Designing a minibinder against the sulfurtransferase TusA

A lone tryptophan sits on a helix of the bacterial sulfurtransferase TusA, in a site it shares with leucines, a loop proline, lysines and an arginine. Here a 65-residue minibinder faces that site. All structures and effects described below come from computation, and none from experiment.

Target sequence: MSEDLKNLQSDLVVDARGTACPGPLLAAKKAIGDIESGEIMEILSADEGTKNDIPRWCEKVGHEYLGFVDEDSFSRLFLRKE

Starting binder: SPPNSPAEADEILDDLIDMLDFIEEEVEKNIDPAIIDEAKRRYPKTAGVVDMVYRDVVADVRARK

Computed backbone of the complex, before any changes:
Amino acid sequence: MSEDLKNLQSDLVVDARGTACPGPLLAAKKAIGDIESGEIMEILSADEGTKNDIPRWCEKVGHEYLGFVDEDSFSRLFLRKE
Amino acid sequence: SPPNSPAEADEILDDLIDMLDFIEEEVEKNIDPAIIDEAKRRYPKTAGVVDMVYRDVVADVRARK
């Protein structure tokens, strides 16, 4: 699962490192309009709460949460727009 | 801030998402600081971040208009 995500090509990268909750979620919400249905957004976040925020938001709205990949000091979270 | 239970964590997160939606919707209609107090009243568990969210959303709307 995570090995597949490491090689996944995203259609948009949202760099929200340097923000605390709810900064990464808010950044994702702002950017979701910049991609089309079926496209993949990658969110970069150093806030551990983002690992809960993004999947829950996807569940409420209908986007597909794909998972995350941990880097040394931040995480790459992936979703597919409904 | 850690919630006391998984159910409480879900409630806080649902409130957070709803608060973000509320502020985005209301600021899009009209930039009005009274939105801050109403958001805090509706979503008290998220009150600590409402001011920051409001300012960020207002900045976005102003940049588009």

Every mutation is in the binder, and each variant is built on and compared with the working design, the best one so far.

What does I17P do to the binder's first helix? Ile17 rests against the target's Arg56, Trp57 and Lys60. The variant comes out far behind in the prediction. Proline only grazes target Asp53 and Trp57, and binder Leu13 loses its contact with Arg56. Lost packing is a likely cause, and proline, which has no backbone hydrogen to donate, may also distort the helix.

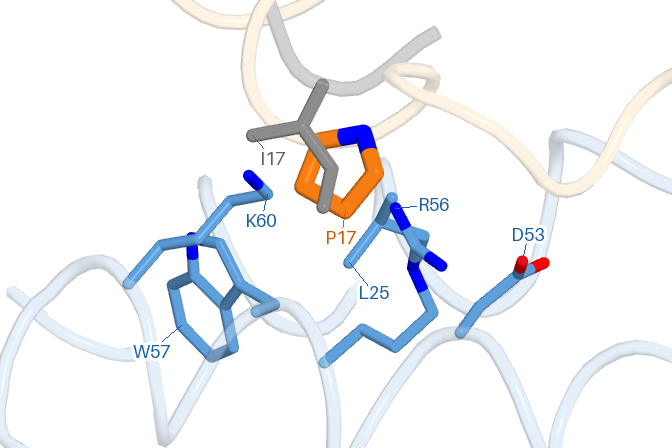
I17P near Arg56, Trp57 and Lys60, with the old side chain gray, the new one orange and target residues blue. Each close-up shows one of several predicted models, with close polar atoms joined by dashes; the discussion ignores those that don't recur across predictions.

How does D14E+D18Q fare? On the first helix, Asp14 forms salt bridges with target Arg56 and Lys60, and Asp18 with Lys60. The prediction puts this pair far behind. Glu14 keeps only the bridge to Lys60, which Gln18 hardly reaches. Both the length and the charge of these side chains may matter, though their effects cannot be separated here.

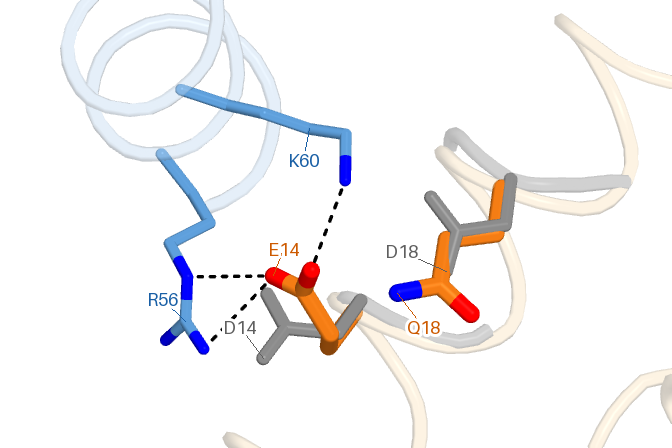
D14E+D18Q with target Arg56 and Lys60.

What about D10L? Asp10, also on the first helix, has no lasting contact with the target. This variant comes out ahead in the prediction and becomes the working design. Leu10 has no steady partner in this model either, so contacts do not explain the gain. Leucine favors a helix more than aspartate does, and may steady this one.

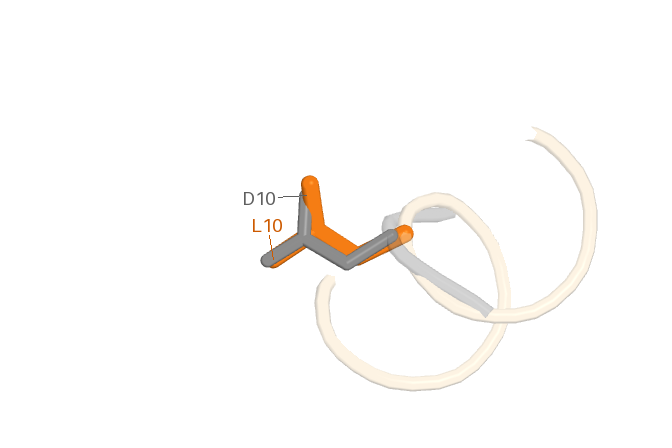
D10L, with no target residue near enough to draw.

What happens with the tyrosines of D18Y+D21Y? In the first helix, Asp18 pairs with target Lys60 and Asp21 with target Lys29. In the prediction, the variant comes out behind. Tyr18 lies against Lys60 and hydrogen-bonds to it, while Tyr21 meets the target's Lys29 and Val61 and hydrogen-bonds to Trp57. These new contacts apparently do not repay the lost salt bridges.

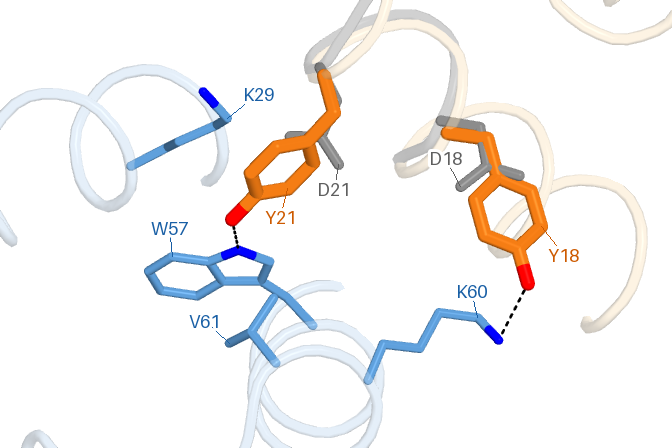
D18Y+D21Y with target Lys29, Trp57, Lys60 and Val61.

How does the design respond to E24L? Glu24, farther along the first helix, makes a salt bridge with target Lys29. The variant lands far behind in the prediction. It cannot be placed reliably on the target, so its contacts are unknown. Leucine cannot pair with a lysine's charge, which suggests that the bridge helps position the binder.

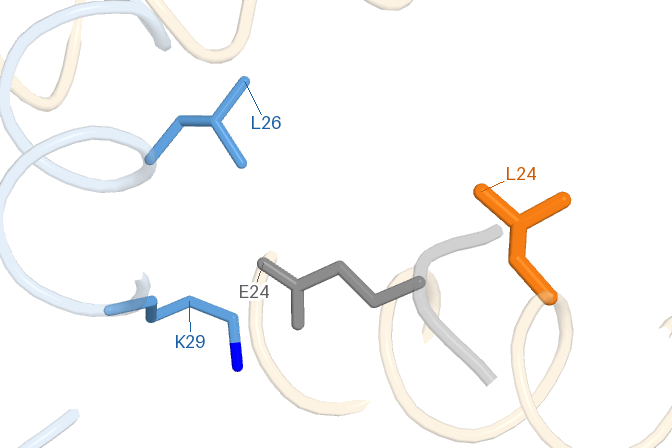
E24L laid onto the earlier design's pose, with target Leu26 and Lys29.

Where does L13Y+D14S rank? First-helix Leu13 sits against target Asn52, Asp53 and Arg56, while Asp14 bridges to Arg56 and Lys60 and has a backbone hydrogen bond with the latter. The pair comes out far behind in the prediction, with no trustworthy binding arrangement. Tyrosine may be too bulky, serine may fall short for lack of charge, or both.

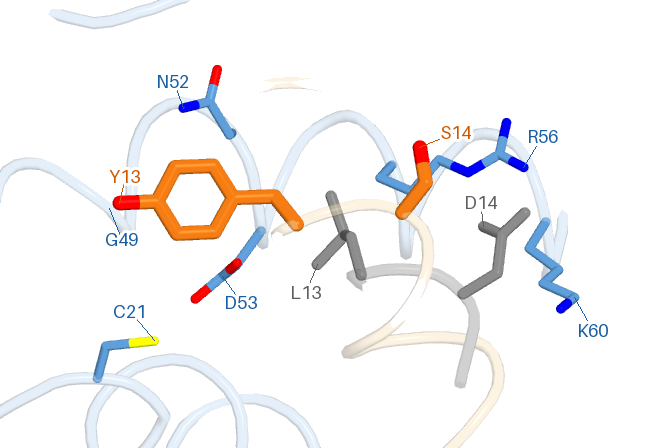
L13Y+D14S with target Asn52, Asp53, Arg56 and Lys60.

What does D56H+V57E change on the third helix? Asp56 touches target Leu26 and forms a salt bridge with Lys30, while Val57 just brushes Leu26. The variant comes out about level in the prediction and is not kept. His56 still lies against Leu26 and Glu57 skims it. Binder Asp60 picks up a bridge to Lys30, perhaps offsetting the one lost.

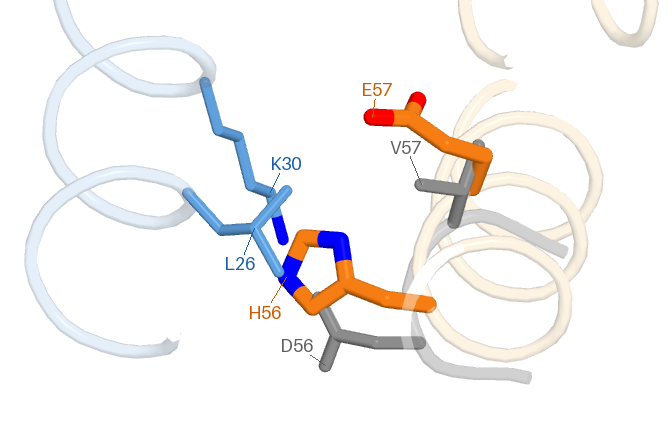
D56H+V57E with target Leu26 and Lys30.

What if I17E+D18Q shifts a negative charge along the first helix? Ile17 contacts the target's Arg56, Trp57 and Lys60, and Asp18 pairs with Lys60. This one falls far behind in the prediction, and its placement is uncertain. Despite the positive charges nearby, a glutamate pressed against tryptophan probably pays heavily for shedding water. Losing the Asp18 bridge may add to the cost.

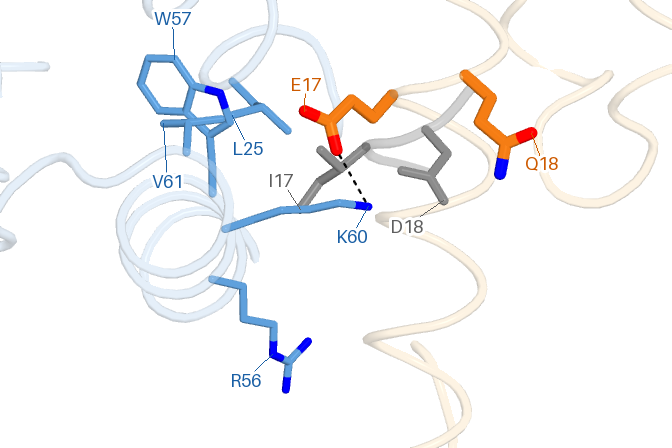
I17E+D18Q with target Leu25, Arg56, Trp57 and Lys60.

And what of I17M, which keeps the position nonpolar? It replaces the same isoleucine beside target Arg56, Trp57 and Lys60. The prediction leaves it far behind. Met17 touches the target's Leu25, Asp53, Trp57 and Lys60 but not Arg56, and binder Asp14 loses its backbone hydrogen bond with Lys60. Being hydrophobic seems insufficient: compact, branched isoleucine may fit better than long, flexible methionine.

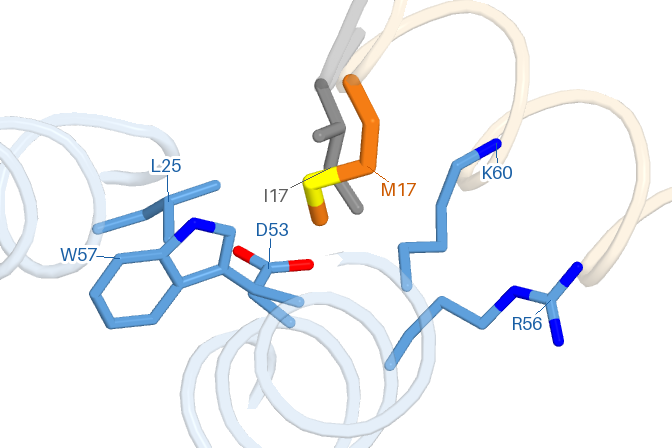
I17M with target Leu25, Asp53, Arg56, Trp57 and Lys60.

How does E8D+E24L compare? Glu8, early in the first helix, has no steady target partner, whereas Glu24 pairs with target Lys29. Together the mutations come out far behind in the prediction, without a dependable pose. E24L does the same alone, so it is enough to account for the result.

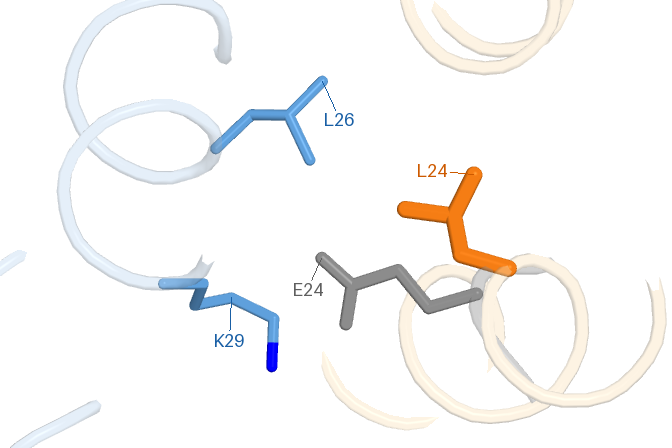
The E24L mutation of this variant laid onto the earlier design's pose, with target Leu26 and Lys29.

What follows from I17L+D21H? Ile17 leans on target Arg56, Trp57 and Lys60, and Asp21 bridges to Lys29. In the prediction this variant trails far behind, and no clear docking emerges. Leucine branches differently from isoleucine and histidine lacks the negative charge, so either could be responsible.

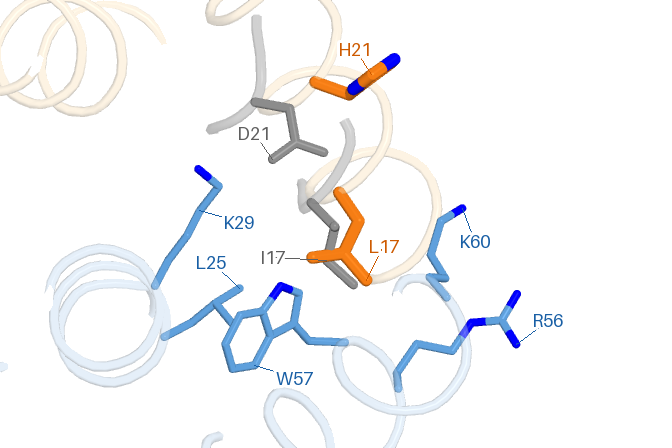
I17L+D21H with target Lys29, Arg56, Trp57 and Lys60.

What is the effect of K65Q? Lys65 ends the binder in a loop and holds no steady contact with the target. The variant comes out neither ahead nor behind in the prediction, and the working design stays as it is. Glutamine finds no partner either, which probably explains the indifference.

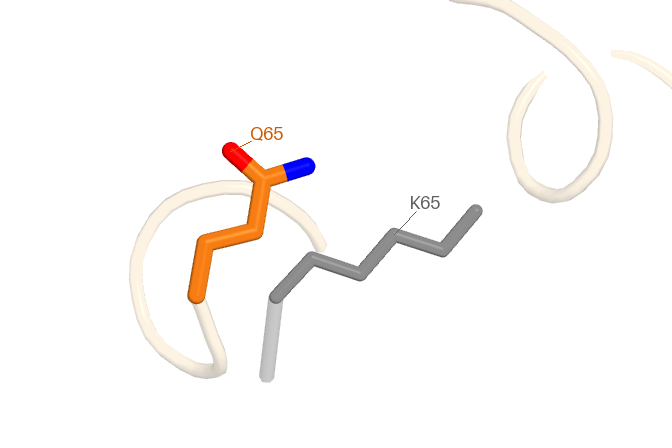
K65Q, with no target residue near enough to draw.

How does a smaller side chain do in D56S? Third-helix Asp56 meets target Leu26 and pairs with Lys30. The prediction has the variant roughly even, and it is not carried forward. Serine only brushes Leu26, while binder Asp60 again forms a bridge to Lys30. The charge at position 56 looks dispensable, at least with Asp60 nearby.

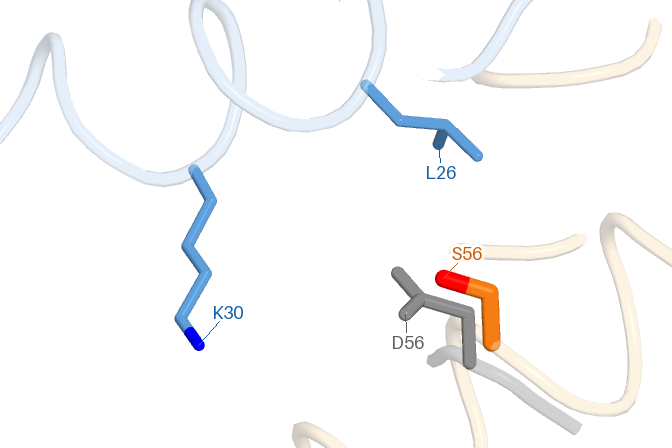
D56S with target Leu26 and Lys30.

Where does E24L+K45R stand? Glu24 bridges to target Lys29, and Lys45, in a binder loop, makes no lasting target contact. The combination comes out far behind in the prediction and has no reliable placement. That matches E24L alone, so it says little about the arginine.

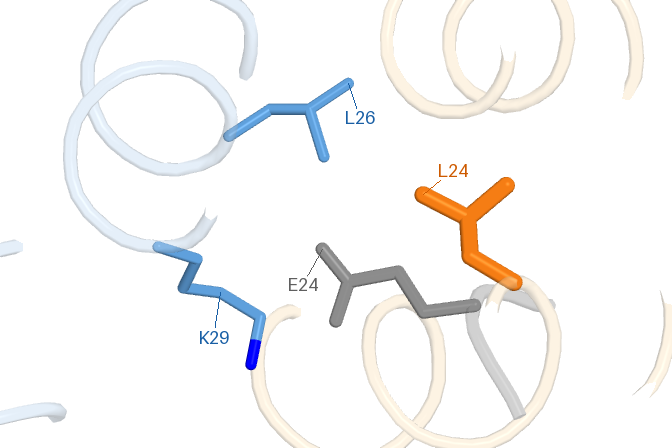
The E24L mutation overlaid on the earlier design's pose, beside target Leu26 and Lys29.

What does an aromatic ring do in D14Y? Asp14 holds target Arg56 and Lys60 through salt bridges, plus the backbone hydrogen bond with Lys60. This mutation drops the design far behind in the prediction. Tyr14 merely rests against Lys60, while binder Leu13 loses target Asn52 and binder Ile17 loses Arg56. The short acid appears both to match the local charge and to keep its neighbors seated.

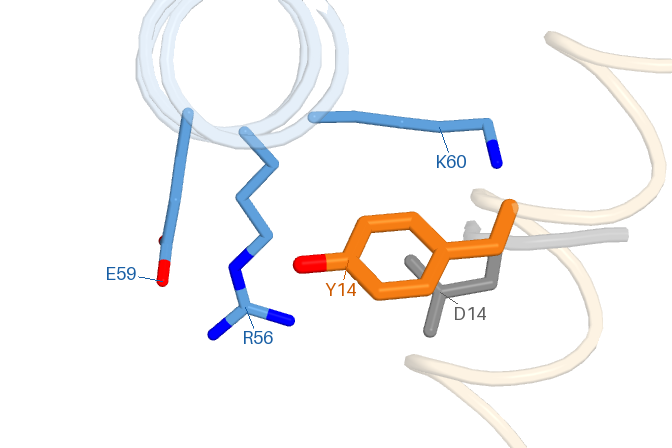
D14Y with target Arg56, Glu59 and Lys60.

What comes of V58A+K65Q? Neither third-helix Val58 nor terminal Lys65 steadily touches the target. The pair comes out ahead in the prediction, and both mutations join D10L in the working design. The new residues make no steady contacts themselves, but binder Val53 now meets target Pro22, and binder Asp60 bridges to Lys30. Since K65Q alone is level, V58A is the likelier contributor, possibly by letting the third helix settle differently.

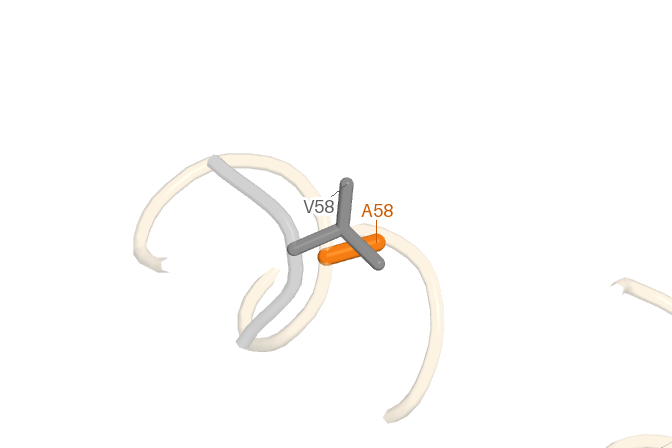
V58A, with no target residue near enough to draw.

How does E24L behave in this updated design? Glu24 still pairs with target Lys29. Once more the variant comes out far behind in the prediction, with no convincing pose. The changes elsewhere evidently do not make up for losing this acid.

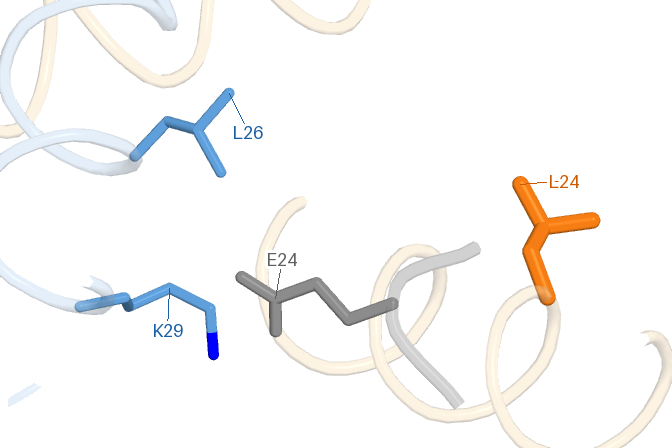
E24L superimposed on the earlier design's pose, with target Leu26 and Lys29.

What happens when D21G+D60E alters both contact helices? Asp21 pairs with target Lys29, while third-helix Asp60 lies against target Lys30 and bridges to it. The prediction places the variant far behind and cannot position it with confidence. Glycine removes a charge and tends to loosen helices, whereas glutamate only lengthens an acid, but neither mutation is tested alone.

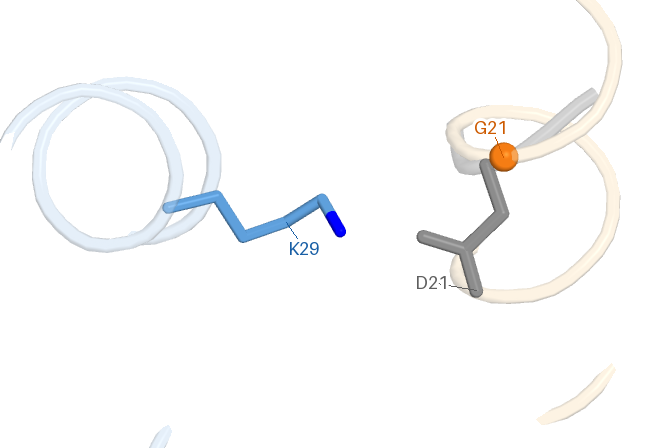
D21G laid onto the earlier design's pose, with target Lys29.

The best design overall carries D10L+V58A+K65Q and comes out ahead of the start in the prediction. Its interface is modelled with confidence, and in this model binder Leu10 rests against target Arg56.

Final binder: SPPNSPAEALEILDDLIDMLDFIEEEVEKNIDPAIIDEAKRRYPKTAGVVDMVYRDVAADVRARQ

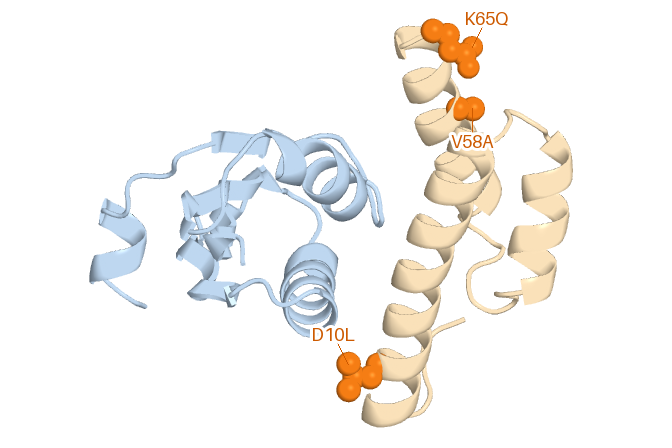
The final complex, with the target pale blue, the binder pale orange and side chains that differ from the start as orange spheres.

So what does TusA want from a binder? The predictions favor a helix with a nonpolar strip bordered by acids. In the strip, binder Ile17 sits against target Trp57, Leu13 against Asn52, Asp53 and Arg56, and Leu16 and Leu20 around Pro22 and Leu25. Along the border, binder Asp14 pairs with target Arg56 and Lys60, Asp18 with Lys60, and Asp21 and Glu24 with Lys29. Single mutations support keeping Asp14, Ile17 and Glu24. The case for Leu13, Asp18 and Asp21 rests on paired mutations, and Leu16 and Leu20 are untested.

The binder's third helix covers target Pro22 and Leu26 with mostly nonpolar side chains and offers an acid to Lys30, with room for variation at positions 56 and 57. The predicted gains lie outside the central contacts, with leucine at binder position 10 and probably alanine at 58. The predictions disfavor replacing Ile17, even with nonpolar methionine, and trading the first helix's salt bridges for uncharged or aromatic side chains, even where these make new contacts.